The target was a DUF2508 domain-containing protein from Paenibacillus, or possibly one domain of it, with the sequence: MQDDDFSVSNDYILWLEKEISDYEKELIDDPDNASLKGRVSGLKRALLIYRMLLKSKNVVHPVSIEID

The starting design was a 77-residue minibinder: SLRRILRRFEKLLSDPRARRLARDVVRKVRQATSIREAYAAINEGLSRIEAEVDDPDDGINFVDFAAAVYDYIAANN

The predicted pose of the binder on its target:
């Protein structure tokens, strides 16, 4: 059960990471391209939101955040 | 630590509004009483940077900052 969900989740992350990497490479050749920067920023945001959602589903009690 | 992450990324954020938003995220994460509150604070920062700051480099750097904050929280929970 968990293995199927984890496998799909990992594939999605890897696909997003590949898309980000590909656009970052394009950005090297066209560094002032605001559209490419927006794509990178948007994909990174989507990936981060997804990772936060996955982590949230595995925590059911209050969290103590250490900042030392 | 969250202070070290904030100091590192404040150097990369050119717009003072972006720097203020980064400080707000750290403050709200420190005040959070649950992981969901901490992640909500991160997501709020992502929404506000998109709405309030037009510099695309600050946009990318702020997302990298948010990811670093997330990584810190995830490693400690």
């Amino acid at each position: 059960m968990q293995d199927d969900d984890f496998s799909v989740s990992n594939d999605y992350i890897l696909w997003l990471e590949k898309e980000i990497s590909d656009y970052e490479k394009e950005l090297i050749d066209d560094p002032d391209n605001a559209s490419l920067k927006g794509r990178v920023s948007g994909l990174k945001r989507a990936l981060l939101i997804y990772r936060m959602l996955l982590k949230s589903k595995n925590v059911v009690h209050p969290v103590s955040i250490e900042i030392d | 630590s969250l202070r070290r992450i904030l100091r590192r990324f404040e150097k990369l954020l050119s717009d003072p509004r972006a720097r203020r938003l980064a400080r707000d995220v750290v403050r709200k994460v420190r005040q959070a009483t649950s992981i969901r509150e901490a992640y909500a604070a991160i997501n709020e920062g992502l929404s506000r940077i998109e709405a309030e700051v037009d510099d695309p480099d600050d946009g990318i750097n702020f997302v990298d900052f948010a990811a670093a904050v997330y990584d810190y929280i995830a490693a400690n929970n």

The site was mainly a helical surface of the target, where Leu48 and Met52 lay among the basic residues Lys37, Lys44, Arg45, Arg51 and Lys55. The binder met it chiefly through helices 3 and 4. All structures were models, and any gain, loss or preservation of binding was assessed by computation rather than measured. Each mutation was made in the binder, and each mutant was compared with its parent, the best design up to that point.

## Ile35Phe + Asp64Trp

In the starting design, Ile35 on helix 3 packed against target Val59 and Val63, while Asp64 on helix 4 formed a salt bridge with target Lys44. The double mutant ranked far worse, and no reliable complex was obtained. Added bulk or the lost charge pair could have been responsible, but the two mutations could not be separated.

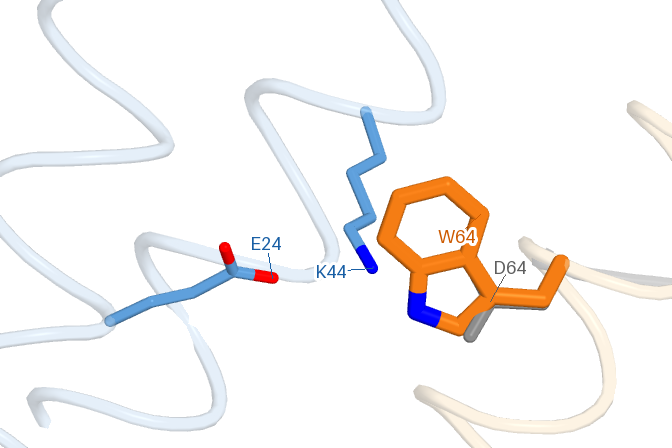
Asp64Trp on the parent's pose near target Glu24 and Lys44, with the old side chain in gray, the new one in orange and target residues in blue. These views use one predicted model apiece and draw its polar contacts as dashes; the text follows the consensus of the predictions, so the two can differ.

## Asp64Glu

This mutation lengthened the acidic partner of target Lys44 by one methylene. Predicted affinity was much lower, and the binder could not be placed with confidence. Since the charge was preserved, the position probably depended on the short reach of aspartate.

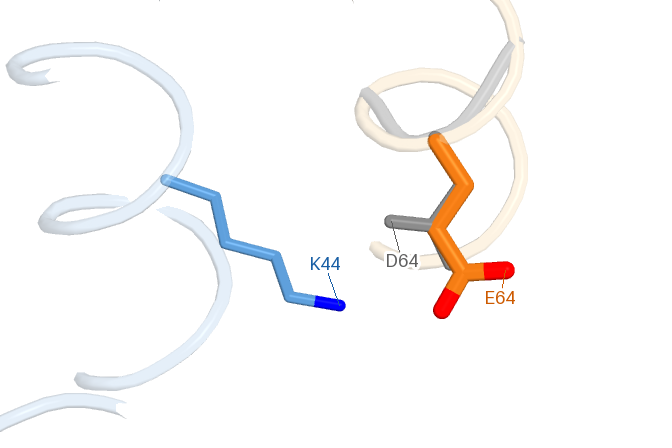
Asp64Glu on the parent's pose, beside target Lys44.

## Ala74Gln

Ala74, near the end of helix 4, only grazed target Lys55. Glutamine left predicted binding essentially unchanged and was not kept. It did pack against Lys55, but contact with a flexible lysine at the edge of the site apparently added little.

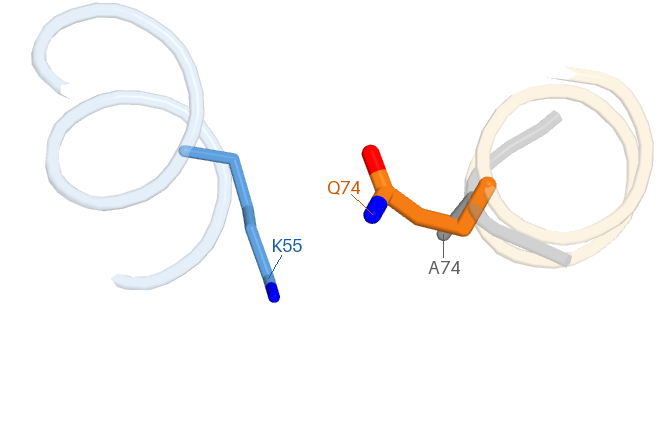
Ala74Gln beside target Lys55.

## Ile42Phe

Ile42 on helix 3 rested against target Met52. Phenylalanine was predicted to diminish binding severely. No dependable pose emerged, suggesting that the ring, although hydrophobic, did not fit the space occupied by isoleucine.

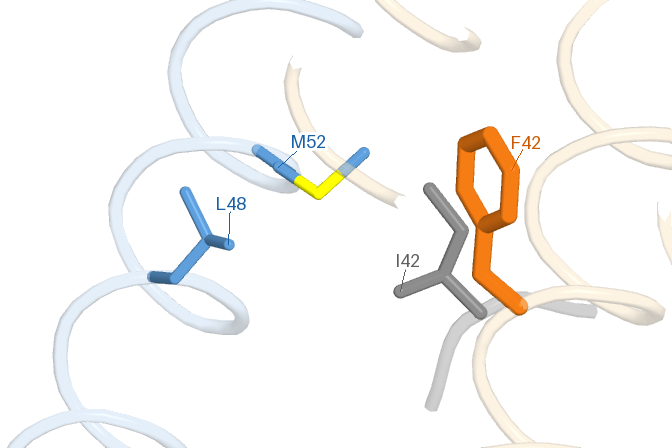
Ile42Phe with target Leu48 and Met52.

## Glu50Asp

Glu50 on helix 3 formed a salt bridge with target Arg45. The aspartate mutant ranked about level with the parent, which was retained. The bridge survived, perhaps because the long arginine side chain could adjust to either acid.

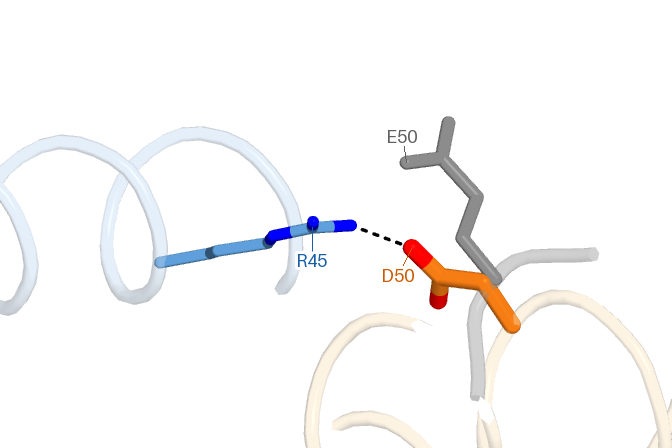
Glu50Asp beside target Arg45.

## Ala67Thr

Ala67 on helix 4 packed against target Leu48. With threonine, the design was predicted to bind better and became the new parent. Thr67 made only light contact with target Leu48 and Arg51, so the contacts did not explain the gain.

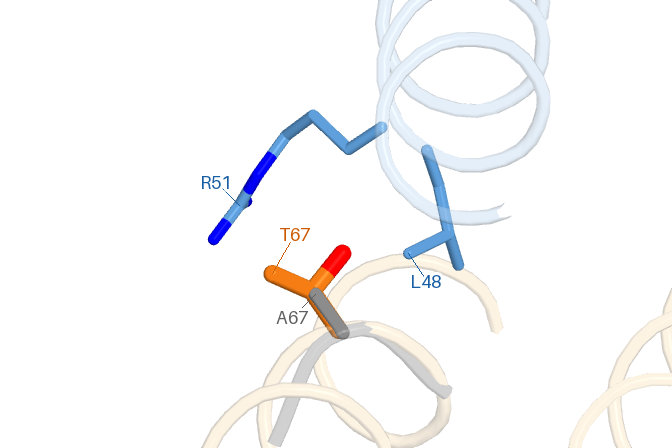
Ala67Thr with target Leu48 and Arg51.

## Ala74Asn

Asparagine was next placed where Ala74 brushed target Lys55. Predicted affinity hardly moved, and alanine was kept. Like glutamine, asparagine packed against the lysine, reinforcing the impression that an amide here was tolerated but offered little.

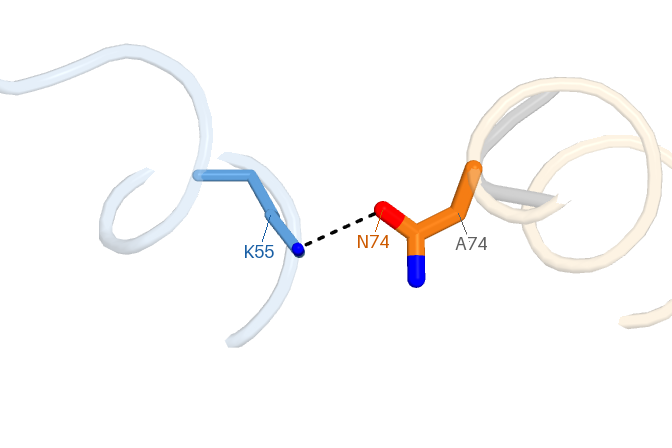
Ala74Asn beside target Lys55.

## Asn43Asp

Asn43 on helix 3 lay in slight contact with target Ile49 and Met52. The mutant ranked far worse and yielded no trustworthy complex. Aspartate has nearly the same shape, so the likely cost was placing a charge beside hydrophobic side chains.

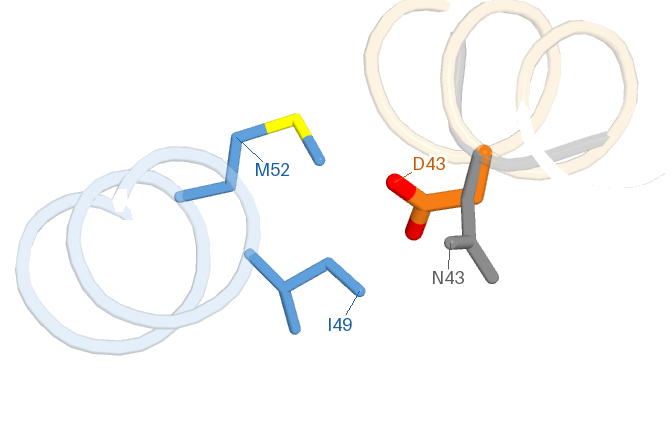
Asn43Asp on the parent's pose, near target Ile49 and Met52.

## Tyr70Gln

Tyr70 on helix 4 packed against target Leu48, Arg51 and Met52 and hydrogen-bonded to the Arg51 backbone. Glutamine was predicted to bind much worse. It still reached Leu48 and Met52 but lost both the packing and the hydrogen bond at Arg51. A slender polar chain probably covered this patch less well than a ring.

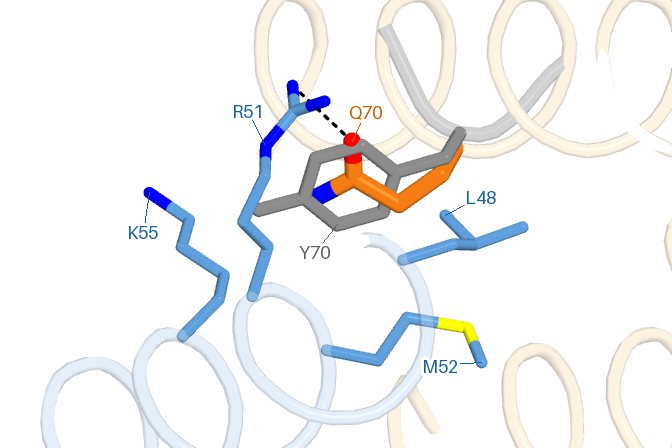
Tyr70Gln with target Leu48, Arg51, Met52 and Lys55.

## Leu46Glu

Leu46 on helix 3 packed against target Arg45. Glutamate sharply lowered predicted affinity, and the pose became uncertain. Although an acid could in principle pair with arginine, the position seemed to need nonpolar packing, presumably along the arginine's aliphatic stem.

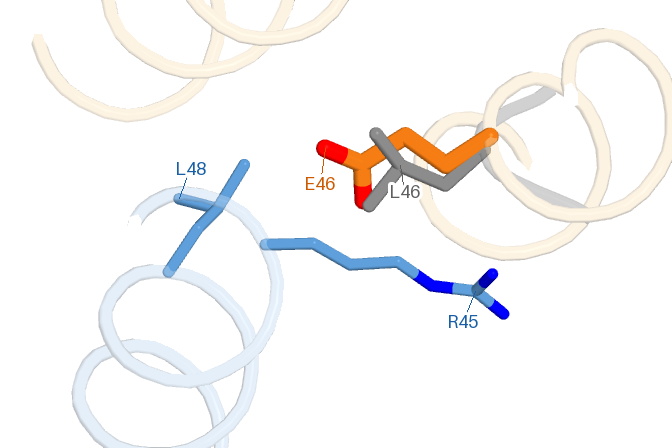
Leu46Glu on the parent's pose, near target Arg45 and Leu48.

## Leu46Ile

The same leucine, lying against target Arg45, was replaced by its isomer. This mutant also ranked far worse, with no convincing binding mode. Hydrophobicity alone therefore appeared insufficient, and side-chain shape probably mattered as well.

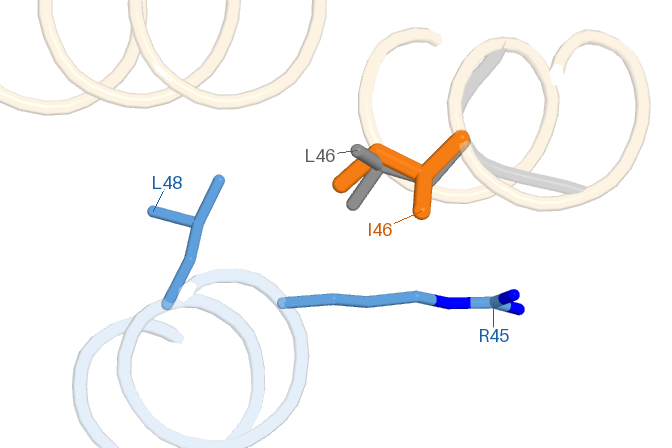
Leu46Ile on the parent's pose, near target Arg45 and Leu48.

## Tyr70Phe

This mutation removed the hydroxyl from Tyr70, which hydrogen-bonded to the backbone of target Arg51 while its ring packed on Leu48, Arg51 and Met52. It was predicted to boost binding and was carried forward alongside Thr67. Phe70 kept that packing and extended it to target Lys55. The hydrogen bond was dispensable, perhaps because it had not repaid the cost of taking the hydroxyl out of water.

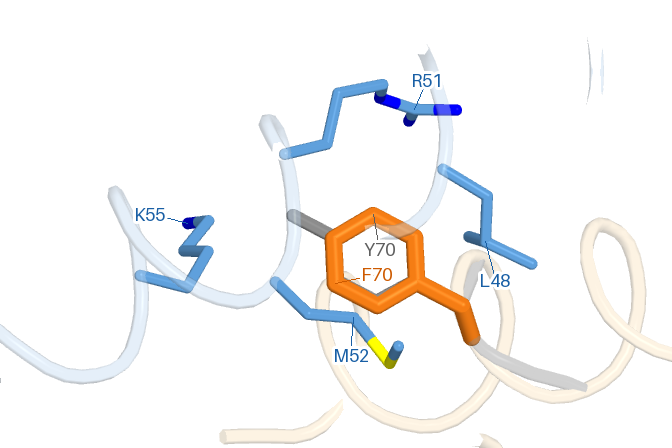
Tyr70Phe in superimposed binders, with target Leu48, Arg51, Met52 and Lys55.

## Leu46Val + Phe70Tyr

In the new parent, Leu46 packed against target Arg45 and Leu48, and Phe70 against target Leu48, Arg51, Met52 and Lys55. The pair of mutations ranked worse and was discarded. Val46 kept Arg45 but lost Leu48, while Tyr70 regained its backbone hydrogen bond and lost Lys55. Reversing the earlier gain at position 70 might have explained the decline by itself, so the effect of valine remained unresolved.

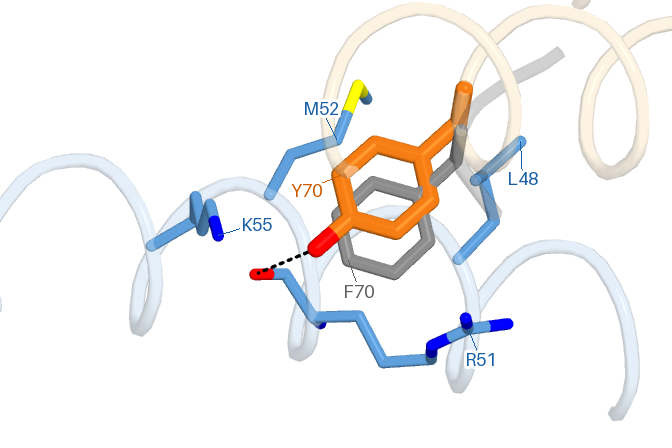
Phe70Tyr with target Leu48, Arg51, Met52 and Lys55.

## Phe70Glu

Here an acid replaced the ring that spanned target Leu48, Arg51, Met52 and Lys55. Predicted affinity was far lower. Glu70 formed salt bridges with Arg51 and Lys55 and still touched Leu48 and Met52, yet these charge pairs apparently could not substitute for a broad nonpolar surface.

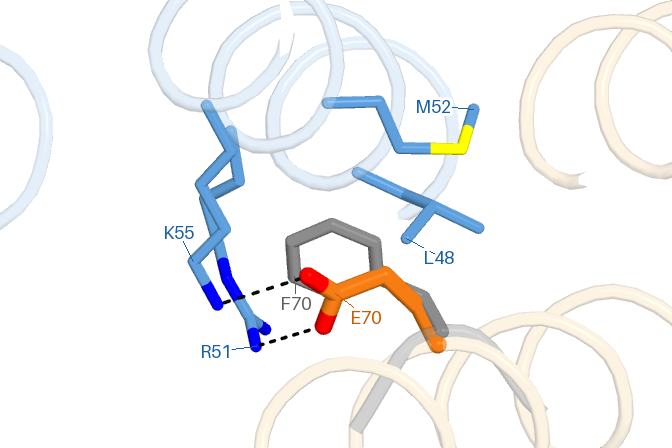
Phe70Glu with target Leu48, Arg51, Met52 and Lys55.

## Lys28Arg

Lys28 on helix 2 had no persistent contact with the target. Arginine made no appreciable difference to the ranking and was not adopted. It too stayed clear of the target, consistent with a conservative exchange outside the interface.

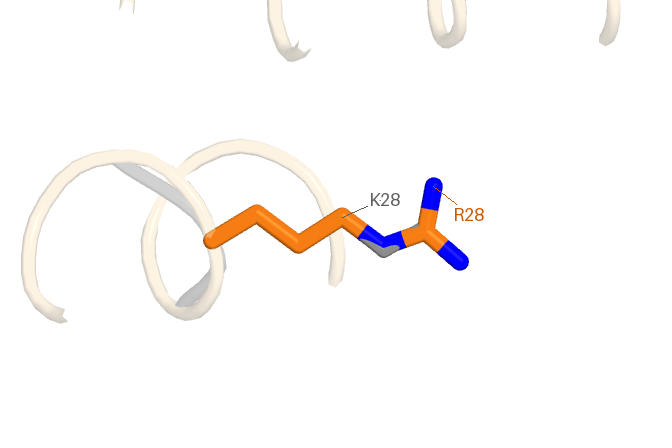
Lys28Arg, with no target residue near enough to be drawn.

## Tyr39Phe + Tyr72Glu

Tyr39 on helix 3 packed against target Met52 and Lys55, whereas Tyr72 on helix 4 only skimmed target Ile67 and Asp68. The double mutant was predicted to bind better and became the parent. Phe39 preserved its contacts, Glu72 made no lasting ones, and binder Ala74 now packed against Lys55. A less polar ring at position 39 or extra negative charge near a basic site might have helped, but neither mutation was tested alone.

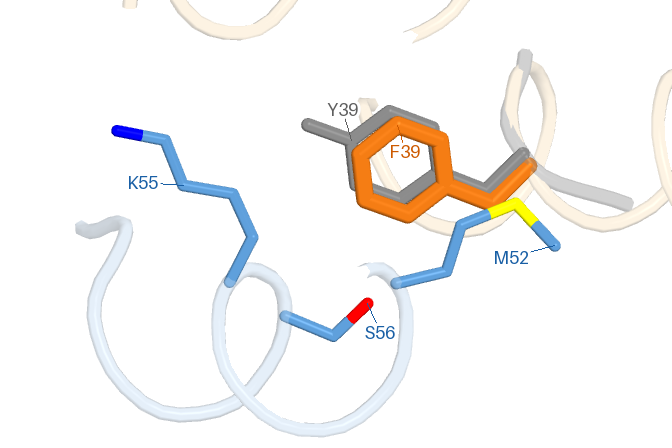
Tyr39Phe with target Met52, Lys55 and Ser56.

## Ile60Gln + Ile73Trp

On helix 4, Ile60 packed against target Lys37, Val40 and Ser41, while Ile73 had no regular partner on the target. Together the mutations were predicted to diminish binding, and the parent stood. Gln60 retained only Lys37, Trp73 reached target Lys55, and the binder shifted. Its Ile35 exchanged target Val59 for Ser56, and its Asp57 and Ala74 stopped packing on Lys37 and Lys55, respectively. Either reduced nonpolar packing at position 60 or the bulk of tryptophan could have caused the loss.

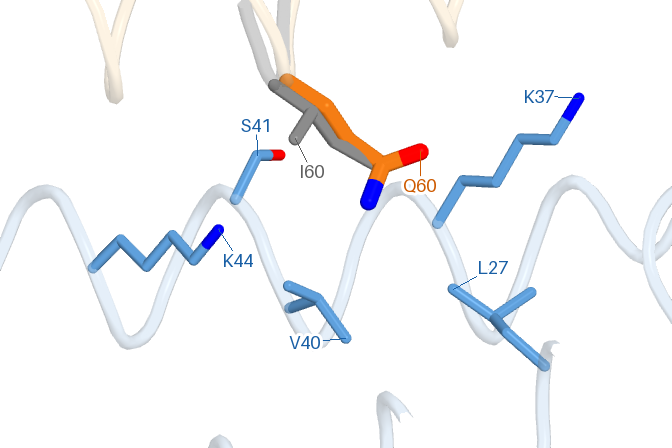
Ile60Gln with target Leu27, Lys37, Val40, Ser41 and Lys44.

## The resulting design and the site's preferences

The best design carried Tyr39Phe + Ala67Thr + Tyr70Phe + Tyr72Glu. It ranked far better than the start and had a confidently modelled interface. Its sequence was: SLRRILRRFEKLLSDPRARRLARDVVRKVRQATSIREAFAAINEGLSRIEAEVDDPDDGINFVDFATAVFDEIAANN

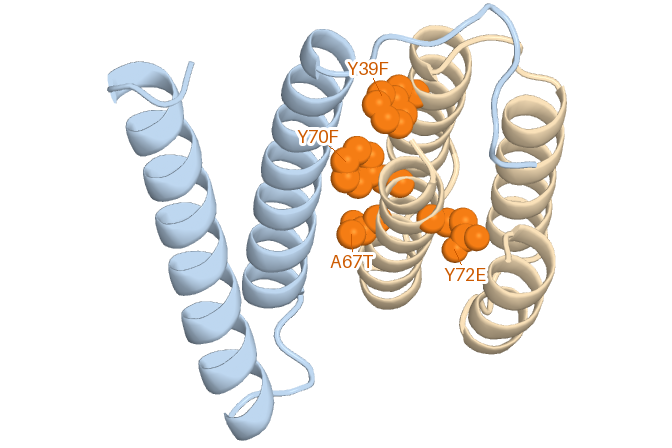
The final complex, with the target in pale blue, the binder in pale orange and side chains differing from the start as orange spheres.

The predictions favored a closely fitted nonpolar center over target Leu48 and Met52, extending onto the neighboring basic side chains. On the binder, this meant phenylalanine at position 70, Ile42 and an aromatic residue at 39 against Met52, and leucine at 46 against Arg45. Threonine was preferred to alanine at 67. Binder Ile35 and Ile60 packed at opposite ends of the site, although neither was varied alone.

Around this center, the models paired binder acids with target bases: Asp57 with Lys37, Asp64 with Lys44 and Asp71 with Arg51. Of these only position 64 was varied, and it favored aspartate even over glutamate. Positions 28, 50 and 74 tolerated the changes tried. The predictions argued against acids at 43, 46 and 70, glutamine at 70, phenylalanine at 42 and isoleucine at 46. Despite the site's positive charge, they favored keeping acidic residues out of its hydrophobic center.